The starting design was a helical minibinder of 88 residues, set against a secretion system C-terminal sorting domain-containing protein from the FCB group.

Target: MPVNYPVIQAYPNPFNPTTVISFELPVSSLVNLAVYDVSGRLISTVVNGWRDAGVHEVTFDGSGLVSGIYIYQLDIGSHSASGKMVLMK

Starting binder: GAEEYLELFEEMKREFADDPEELLQVFTQFLKLLYPQNKNDLDVVKEFLENEDVKSFVNEVLENSEKYSEETIEAFRKVMKELEEALQ

In silico complex, binder last:
Amino acid sequence: MPVNYPVIQAYPNPFNPTTVISFELPVSSLVNLAVYDVSGRLISTVVNGWRDAGVHEVTFDGSGLVSGIYIYQLDIGSHSASGKMVLMK
Amino acid sequence: GAEEYLELFEEMKREFADDPEELLQVFTQFLKLLYPQNKNDLDVVKEFLENEDVKSFVNEVLENSEKYSEETIEAFRKVMKELEEALQ
């Protein structure tokens, strides 16, 4: 039984200057969703707090950033997921 | 010029190296944005597409098309055709 915990994606990808990061929580959880650059530097904490089960969509605004690749990482305690998104300004 | 796009292309190849399917999907969407972002200076688009590393990647994808899903390779071919027609 593969459980897709957590499922996360960013669309559009590439983006300019905004994208929507979406994830689905199978159970209500304390969520940390953060964006880093490829060197591991924290760019932004997009979500930090309790979220109910279900689908969540949050906007990421790259207006103040340079073109490049950014990593979004979702942590819900015992599980995590990540992906890469391309800012093409 | 095309330099910023070529740098981004190189980063994409590096960061998505472990998932050729995703790399092609992201590259296809990159190409879809390249034309409208540069429609007042199409020489930038031409310079990007004529770059030897870009041409090599495109040729490698086309010569090894069986390793991609049909949806992904067909989307890529369509975008390439549209770009080439727009630049004529």

The binder lay on the target with its first two helices. From helix 1, Tyr5, Leu8, Met12 and Phe16 covered the target's Lys84 to Met88 stretch, while Glu11 and Glu15 reached its Ile69. From helix 2, Val26, Phe30, Leu33 and Leu34 shared the target's Pro14 and Met88, and Gln37 hydrogen-bonded to its Asn16. All structures and effects described here are a structural model's predictions, plausible but never measured.

## Mutant 1: E15D and Q29L

Per the model, E15D with Q29L probably lowered affinity sharply. Binder Glu15 had packed on the target's Val38 and Ile69 and held Lys84 by a salt bridge and a backbone hydrogen bond, whereas Gln29 only grazed target Asn13 and Pro14. The mutant had no reliable placement. Aspartate may have been too short for Lys84, though neither mutation was isolated.

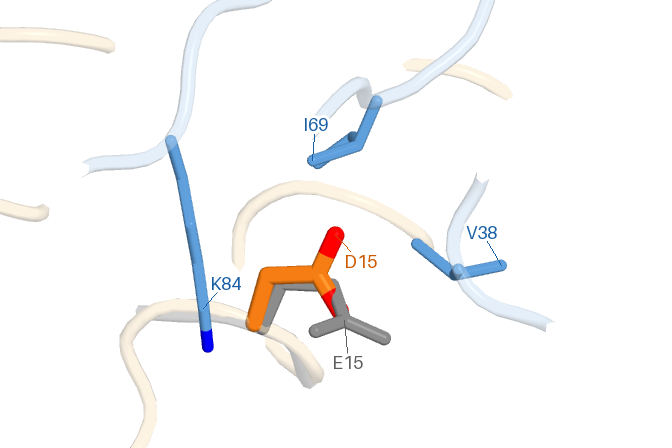
E15D laid onto the parent's pose near Val38, Ile69 and Lys84, with the old side chain gray, the new one orange and target residues blue. Here and below, any dashes link polar atoms that lie close in one sampled model; the discussion ignores those that don't recur across predictions.

## Mutant 2: Q37T

What Q37T did, basically, was reduce predicted binding by a wide margin. Gln37, on helix 2, had hydrogen-bonded to target Asn16, and the short, branched threonine made no lasting contact, presumably for lack of reach. A new hydrogen bond from binder Glu11 to the backbone of target Ile69 did not compensate.

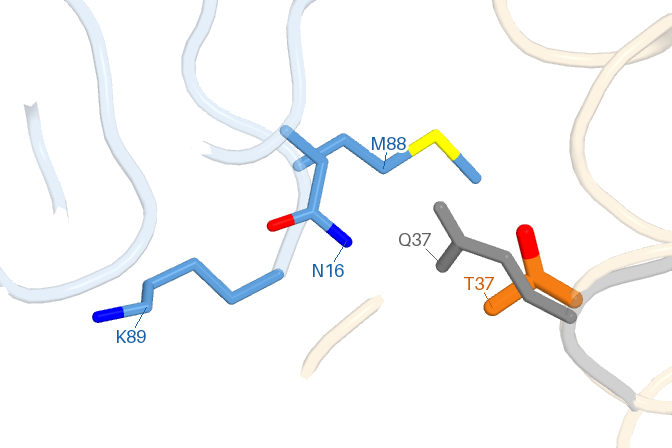
Q37T with target Asn16, Met88 and Lys89.

## Mutant 3: L34F and Q37T

Owing to L34F and Q37T, the modelled complex weakened greatly and lost any well-defined pose. In the parent sequence, Leu34 had packed on target Met88 and Gln37 had bonded to Asn16. Since Q37T was already costly by itself, this said little about the phenylalanine.

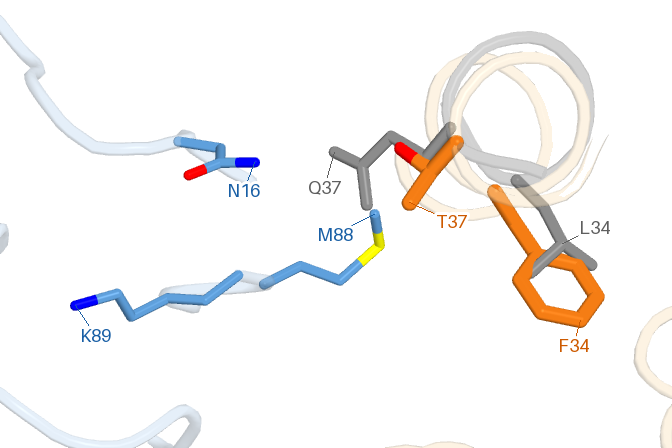
Q37T and L34F with target Asn16, Met88 and Lys89.

## Mutant 4: E11W and L33M

As for E11W with L33M, the binder ended up binding far worse in the prediction. Glu11 had rested on target Ile69, and Leu33 had spanned Pro14 and Met88. With no dependable pose, I could not tell whether the bulky indole or the more flexible methionine was responsible.

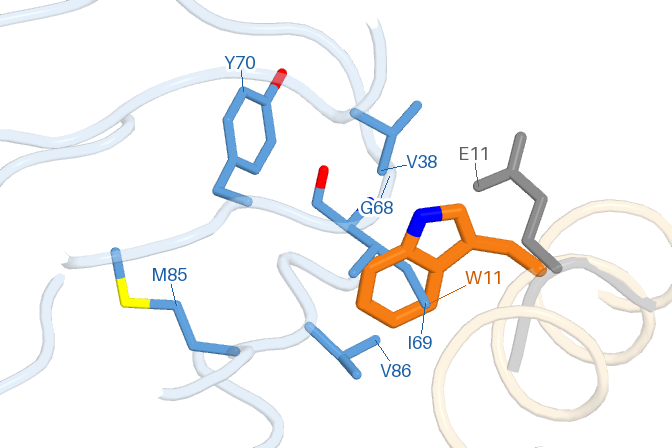
E11W laid onto the parent's pose near target Val38, Gly68, Ile69 and Val86.

## Mutant 5: L8H

L8H, compared with the parent sequence, was predicted to reduce affinity severely. Leu8 had sat on helix 1 against the target's Gly68, Val86 and Met88, and with histidine the docking became uncertain. A polar ring was probably a poor partner for this nonpolar patch.

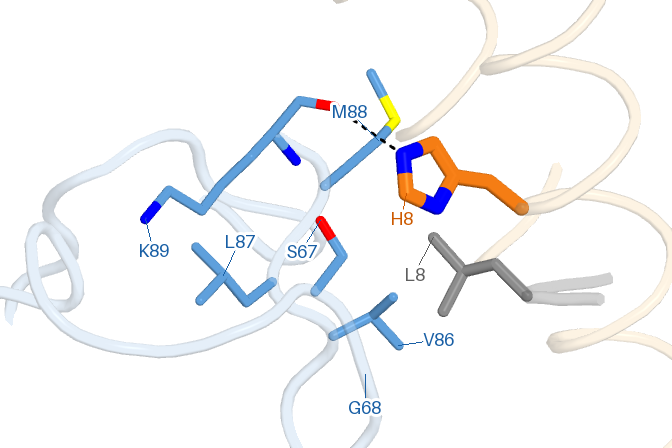
L8H with target Gly68, Val86 and Met88.

## Mutant 6: L34Y

Taken alone, L34Y was expected to bind less tightly than the parent sequence. Tyrosine still packed on target Met88, as leucine had, but binder Gln37 lost its hydrogen bond to target Asn16. The larger ring may have disturbed that neighbor, one helical turn away.

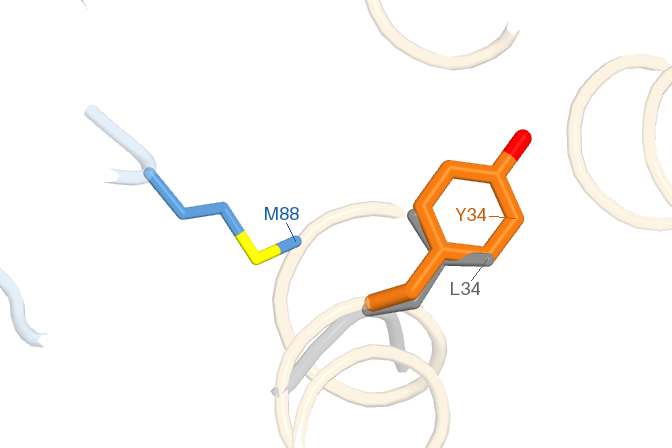
L34Y with target Met88.

## Mutant 7: E11Y and L34W

The model suggested that E11Y with L34W lowered affinity drastically. Aromatic rings replaced the binder's contacts with target Ile69 and Met88, respectively, and no convincing complex emerged. Crowding at position 34 would fit the tyrosine result, but position 11 could also have contributed.

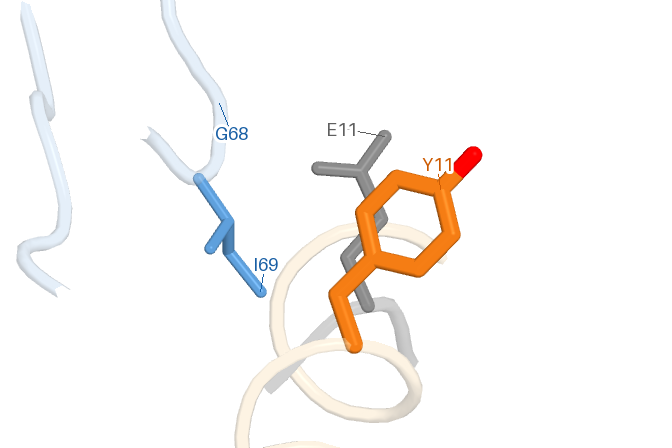
E11Y with target Gly68 and Ile69.

## Mutant 8: F30W

The effect of F30W was essentially a large drop in predicted binding. Phe30, on helix 2, had packed on target Met88, and the tryptophan mutant could not be placed with confidence. Both residues are aromatic, so I suspected the extra bulk of the indole.

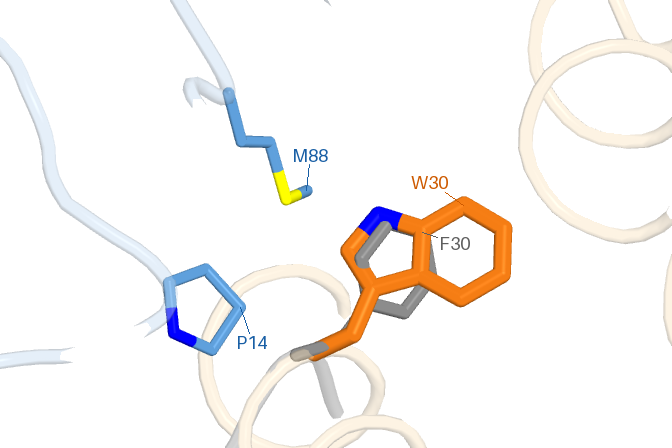
F30W with target Pro14 and Met88.

## Mutant 9: Q29N

With Q29N, the modelled complex strengthened. Where binder Gln29 had only brushed target Asn13 and Pro14, asparagine hydrogen-bonded to the Asn13 backbone. Removing a methylene apparently put the amide at a better distance, with less flexibility to give up. This became the parent sequence, in which Gln37 also bonded to the backbone of target Met88.

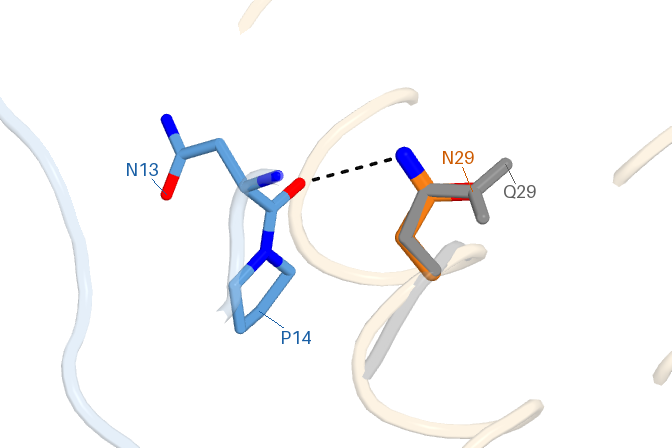
Q29N with target Asn13 and Pro14.

## Mutant 10: E15D and Q37N

As for E15D with Q37N, the binder came out much worse in computed binding, with no settled pose. Each mutation kept the functional group but pulled it back by one carbon. That plausibly strained Glu15's links to target Lys84 and Gln37's to Asn16 and Met88, though their shares could not be separated.

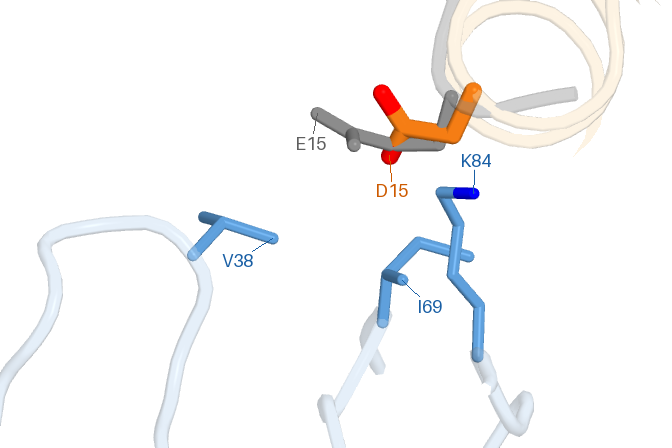
E15D with target Val38, Ile69 and Lys84.

## Mutant 11: E15R

Relative to the parent sequence, E15R was predicted to reduce affinity. Arginine kept the packing on target Val38 and Ile69 but lost both the salt bridge and the backbone hydrogen bond to Lys84. A long chain seemed to suffice for the packing, while the lysine called for an acid.

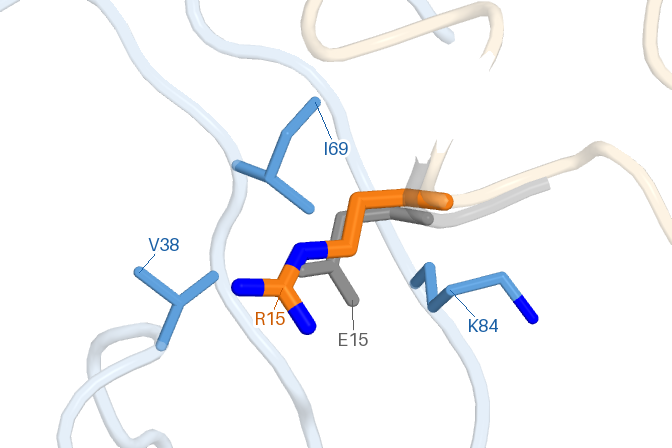
E15R with target Val38, Ile69 and Lys84.

## Mutant 12: P36K, K46R and F57Y

Taken together, P36K, K46R and F57Y were expected to bind more tightly than the parent sequence. These positions, on helices 2, 3 and 4, had no persistent target contact before or after, although binder Phe30 gained packing on target Pro14. Replacing the proline might have relaxed helix 2, but the contacts singled out no mutation. All three were carried forward.

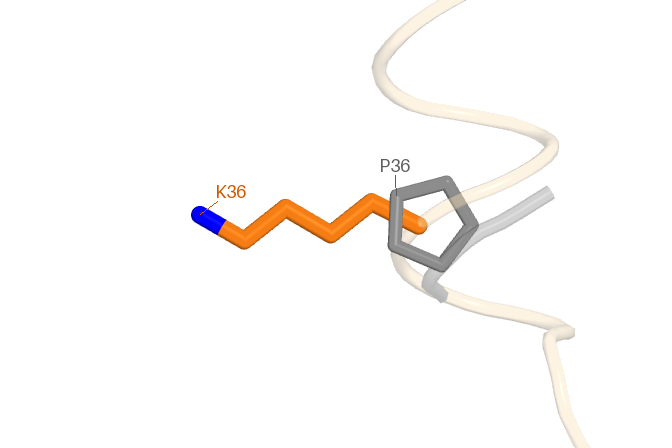
P36K, with no target residue close enough to draw.

## Mutant 13: Y35L

Per the model, Y35L probably left affinity about where it was. Neither tyrosine nor leucine at this helix 2 position engaged the target consistently, which fitted the indifferent result. The parent sequence kept Tyr35.

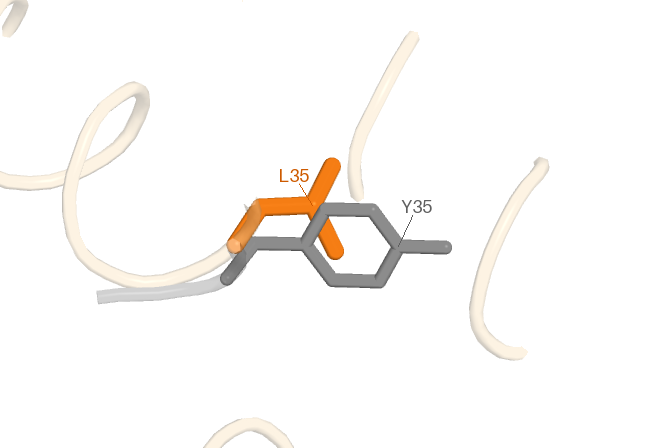
Y35L, with no target residue near enough to show.

## Mutant 14: F30L and Q37Y

What F30L and Q37Y did was cut predicted binding heavily. Tyr37 kept the hydrogen bonds to target Asn16 and the Met88 backbone and added packing on Met88, while binder Val26 gained target Val86. However, Leu30 held only Met88, giving up Pro14, and binder Leu34 came off Met88. The altered packing may have outweighed the gains, though either mutation could have caused the drop.

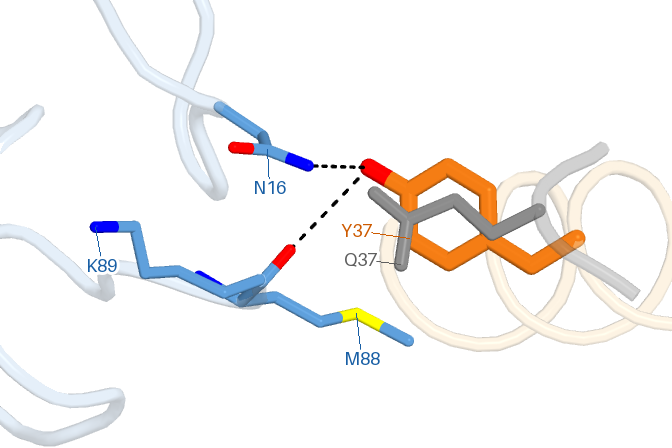
Q37Y with target Asn16, Met88 and Lys89.

## Mutant 15: M12F and L33Y

Owing to M12F and L33Y, the predicted complex weakened considerably. Both rings kept their predecessors' target partners, Val86 for position 12 and Pro14 and Met88 for position 33. The losses lay elsewhere in the binder: Glu15 left target Val38, Leu34 left Met88, and Gln37 lost its bond to Asn16. One or both rings may have propped the helices away from the surface.

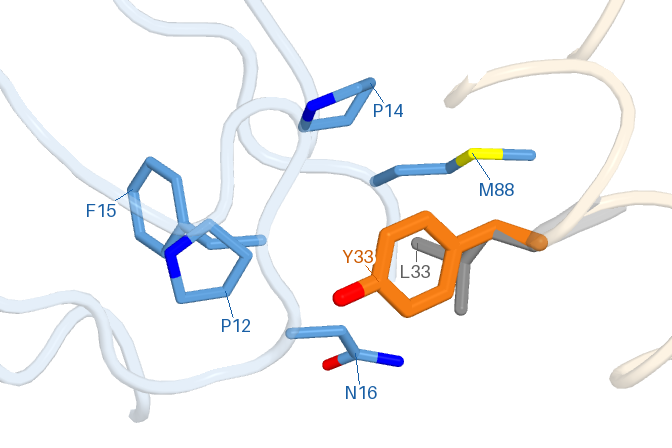
L33Y with target Pro14, Phe15, Asn16 and Met88.

## Mutant 16: Y5W and L33Y

With Y5W and L33Y, the binder ended up far poorer in modelled binding, and its position was unresolved. Tyr5 and Leu33 had both packed on target Met88, from different helices, and Leu33 also on Pro14. Enlarging both may have overfilled that space, although neither was tested alone.

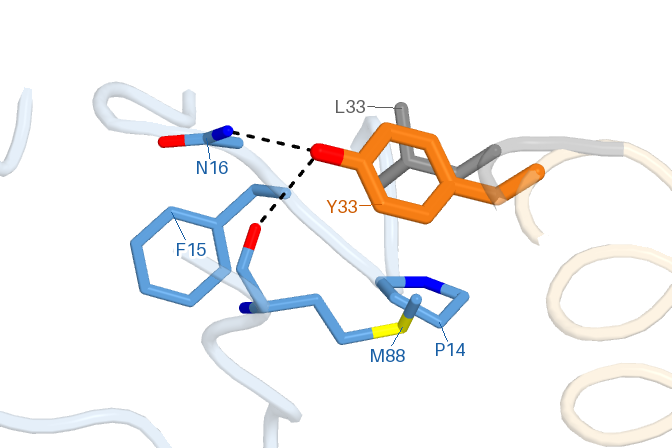
L33Y with target Pro14, Phe15, Asn16 and Met88.

## Mutant 17: L8R and N29D

L8R with N29D, compared with the parent sequence, was predicted to reduce affinity steeply, and gave no trustworthy pose. Arginine brought a charge to the spot where Leu8 met target Gly68, Val86 and Met88. Binder Asn29 only skimmed target Asn13 and Pro14 in this parent's model, so I leaned toward position 8 as the cause, without excluding the aspartate.

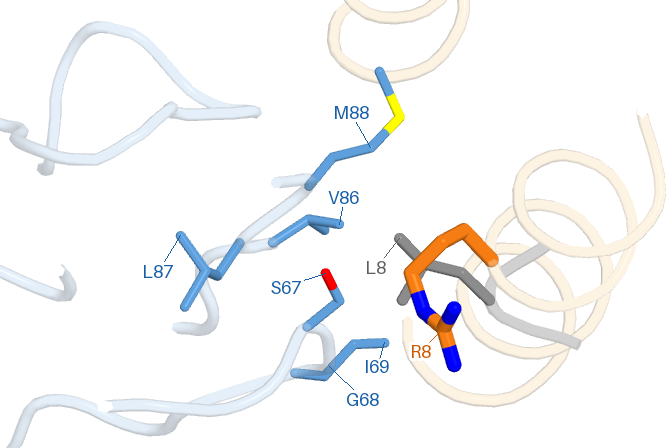
L8R with target Gly68, Val86 and Met88.

## Mutant 18: L8K

On its own, L8K was expected to bind far less tightly than the parent sequence. Leucine's packing on target Gly68, Val86 and Met88 again gave way to an ill-defined complex. Histidine, arginine and lysine all fitted one reading, that this patch could not repay the cost of burying a polar or charged group.

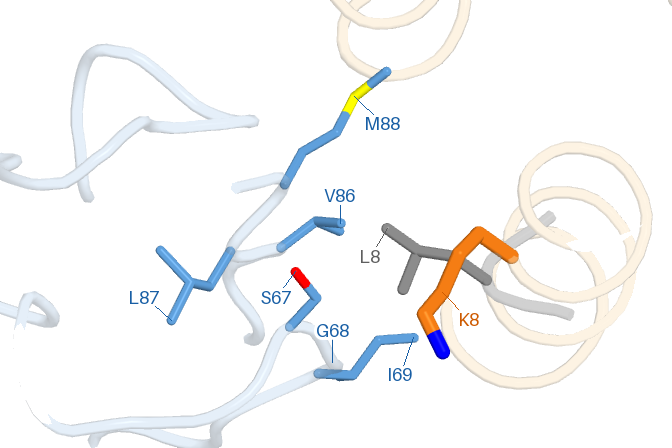
L8K with target Gly68, Val86 and Met88.

## Mutant 19: E4K and Y68F

According to the model, E4K with Y68F probably boosted affinity. Glu4, early in helix 1, had made no stable target contact, whereas Lys4 hydrogen-bonded to the backbone of target Lys89, a bond suited to a long donor side chain. Binder position 68, in a loop, had no regular contact with either residue. The new bond was the likelier explanation, but it was not isolated, and both mutations were kept.

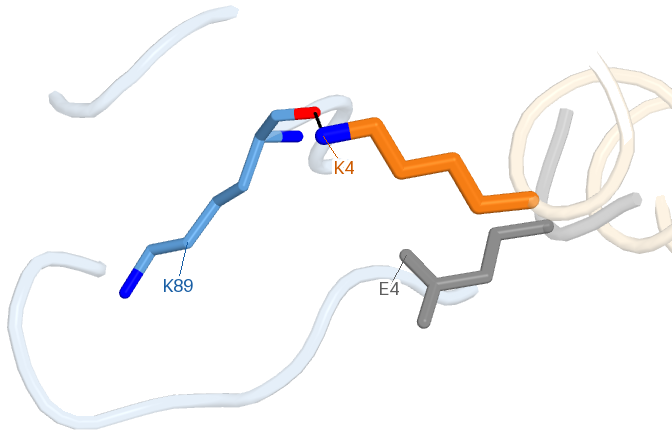
E4K with target Lys89.

## The resulting design

Mutant 19 was the best overall, carrying E4K, Q29N, P36K, K46R, F57Y and Y68F. It had a confidently modelled interface and was predicted to bind far better than the start.

Final binder: GAEKYLELFEEMKREFADDPEELLQVFTNFLKLLYKQNKNDLDVVREFLENEDVKSYVNEVLENSEKFSEETIEAFRKVMKELEEALQ

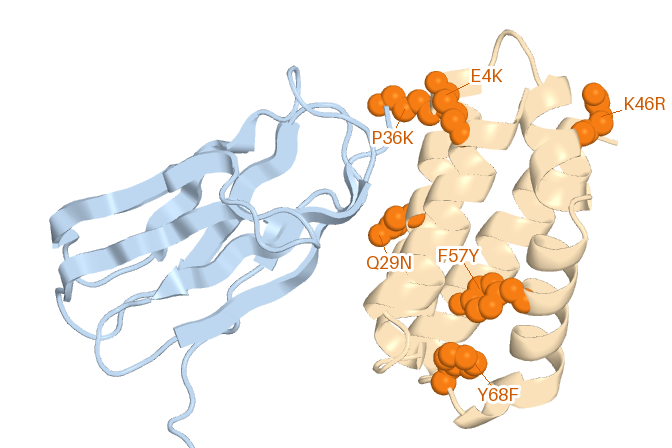
The final complex, with the target pale blue, the binder pale orange and side chains that differ from the start as orange spheres.

## What the target wanted

The predictions favored a close-fitting hydrophobic face over the target's Pro14, Val86 and Met88, supplied by binder Tyr5, Leu8, Met12, Phe16, Val26, Phe30, Leu33 and Leu34. Single mutations supported leucine over polar or charged residues at 8, phenylalanine over tryptophan at 30, and leucine over tyrosine at 34. Larger rings at 5, 11, 12 and 33 also looked unpromising, but appeared only in pairs of mutations.

Around that face, the predictions favored polar side chains of the proper length: glutamate at 15 for target Lys84, glutamine at 37 for Asn16 and the Met88 backbone, asparagine at 29 for the Asn13 backbone and, more tentatively, lysine at 4 for the Lys89 backbone. They argued against shortening positions 15 or 37, reversing the charge at 15, or adding bulk around target Met88. Every gain kept the hydrophobic contact residues and came from changes at the rim or away from the interface.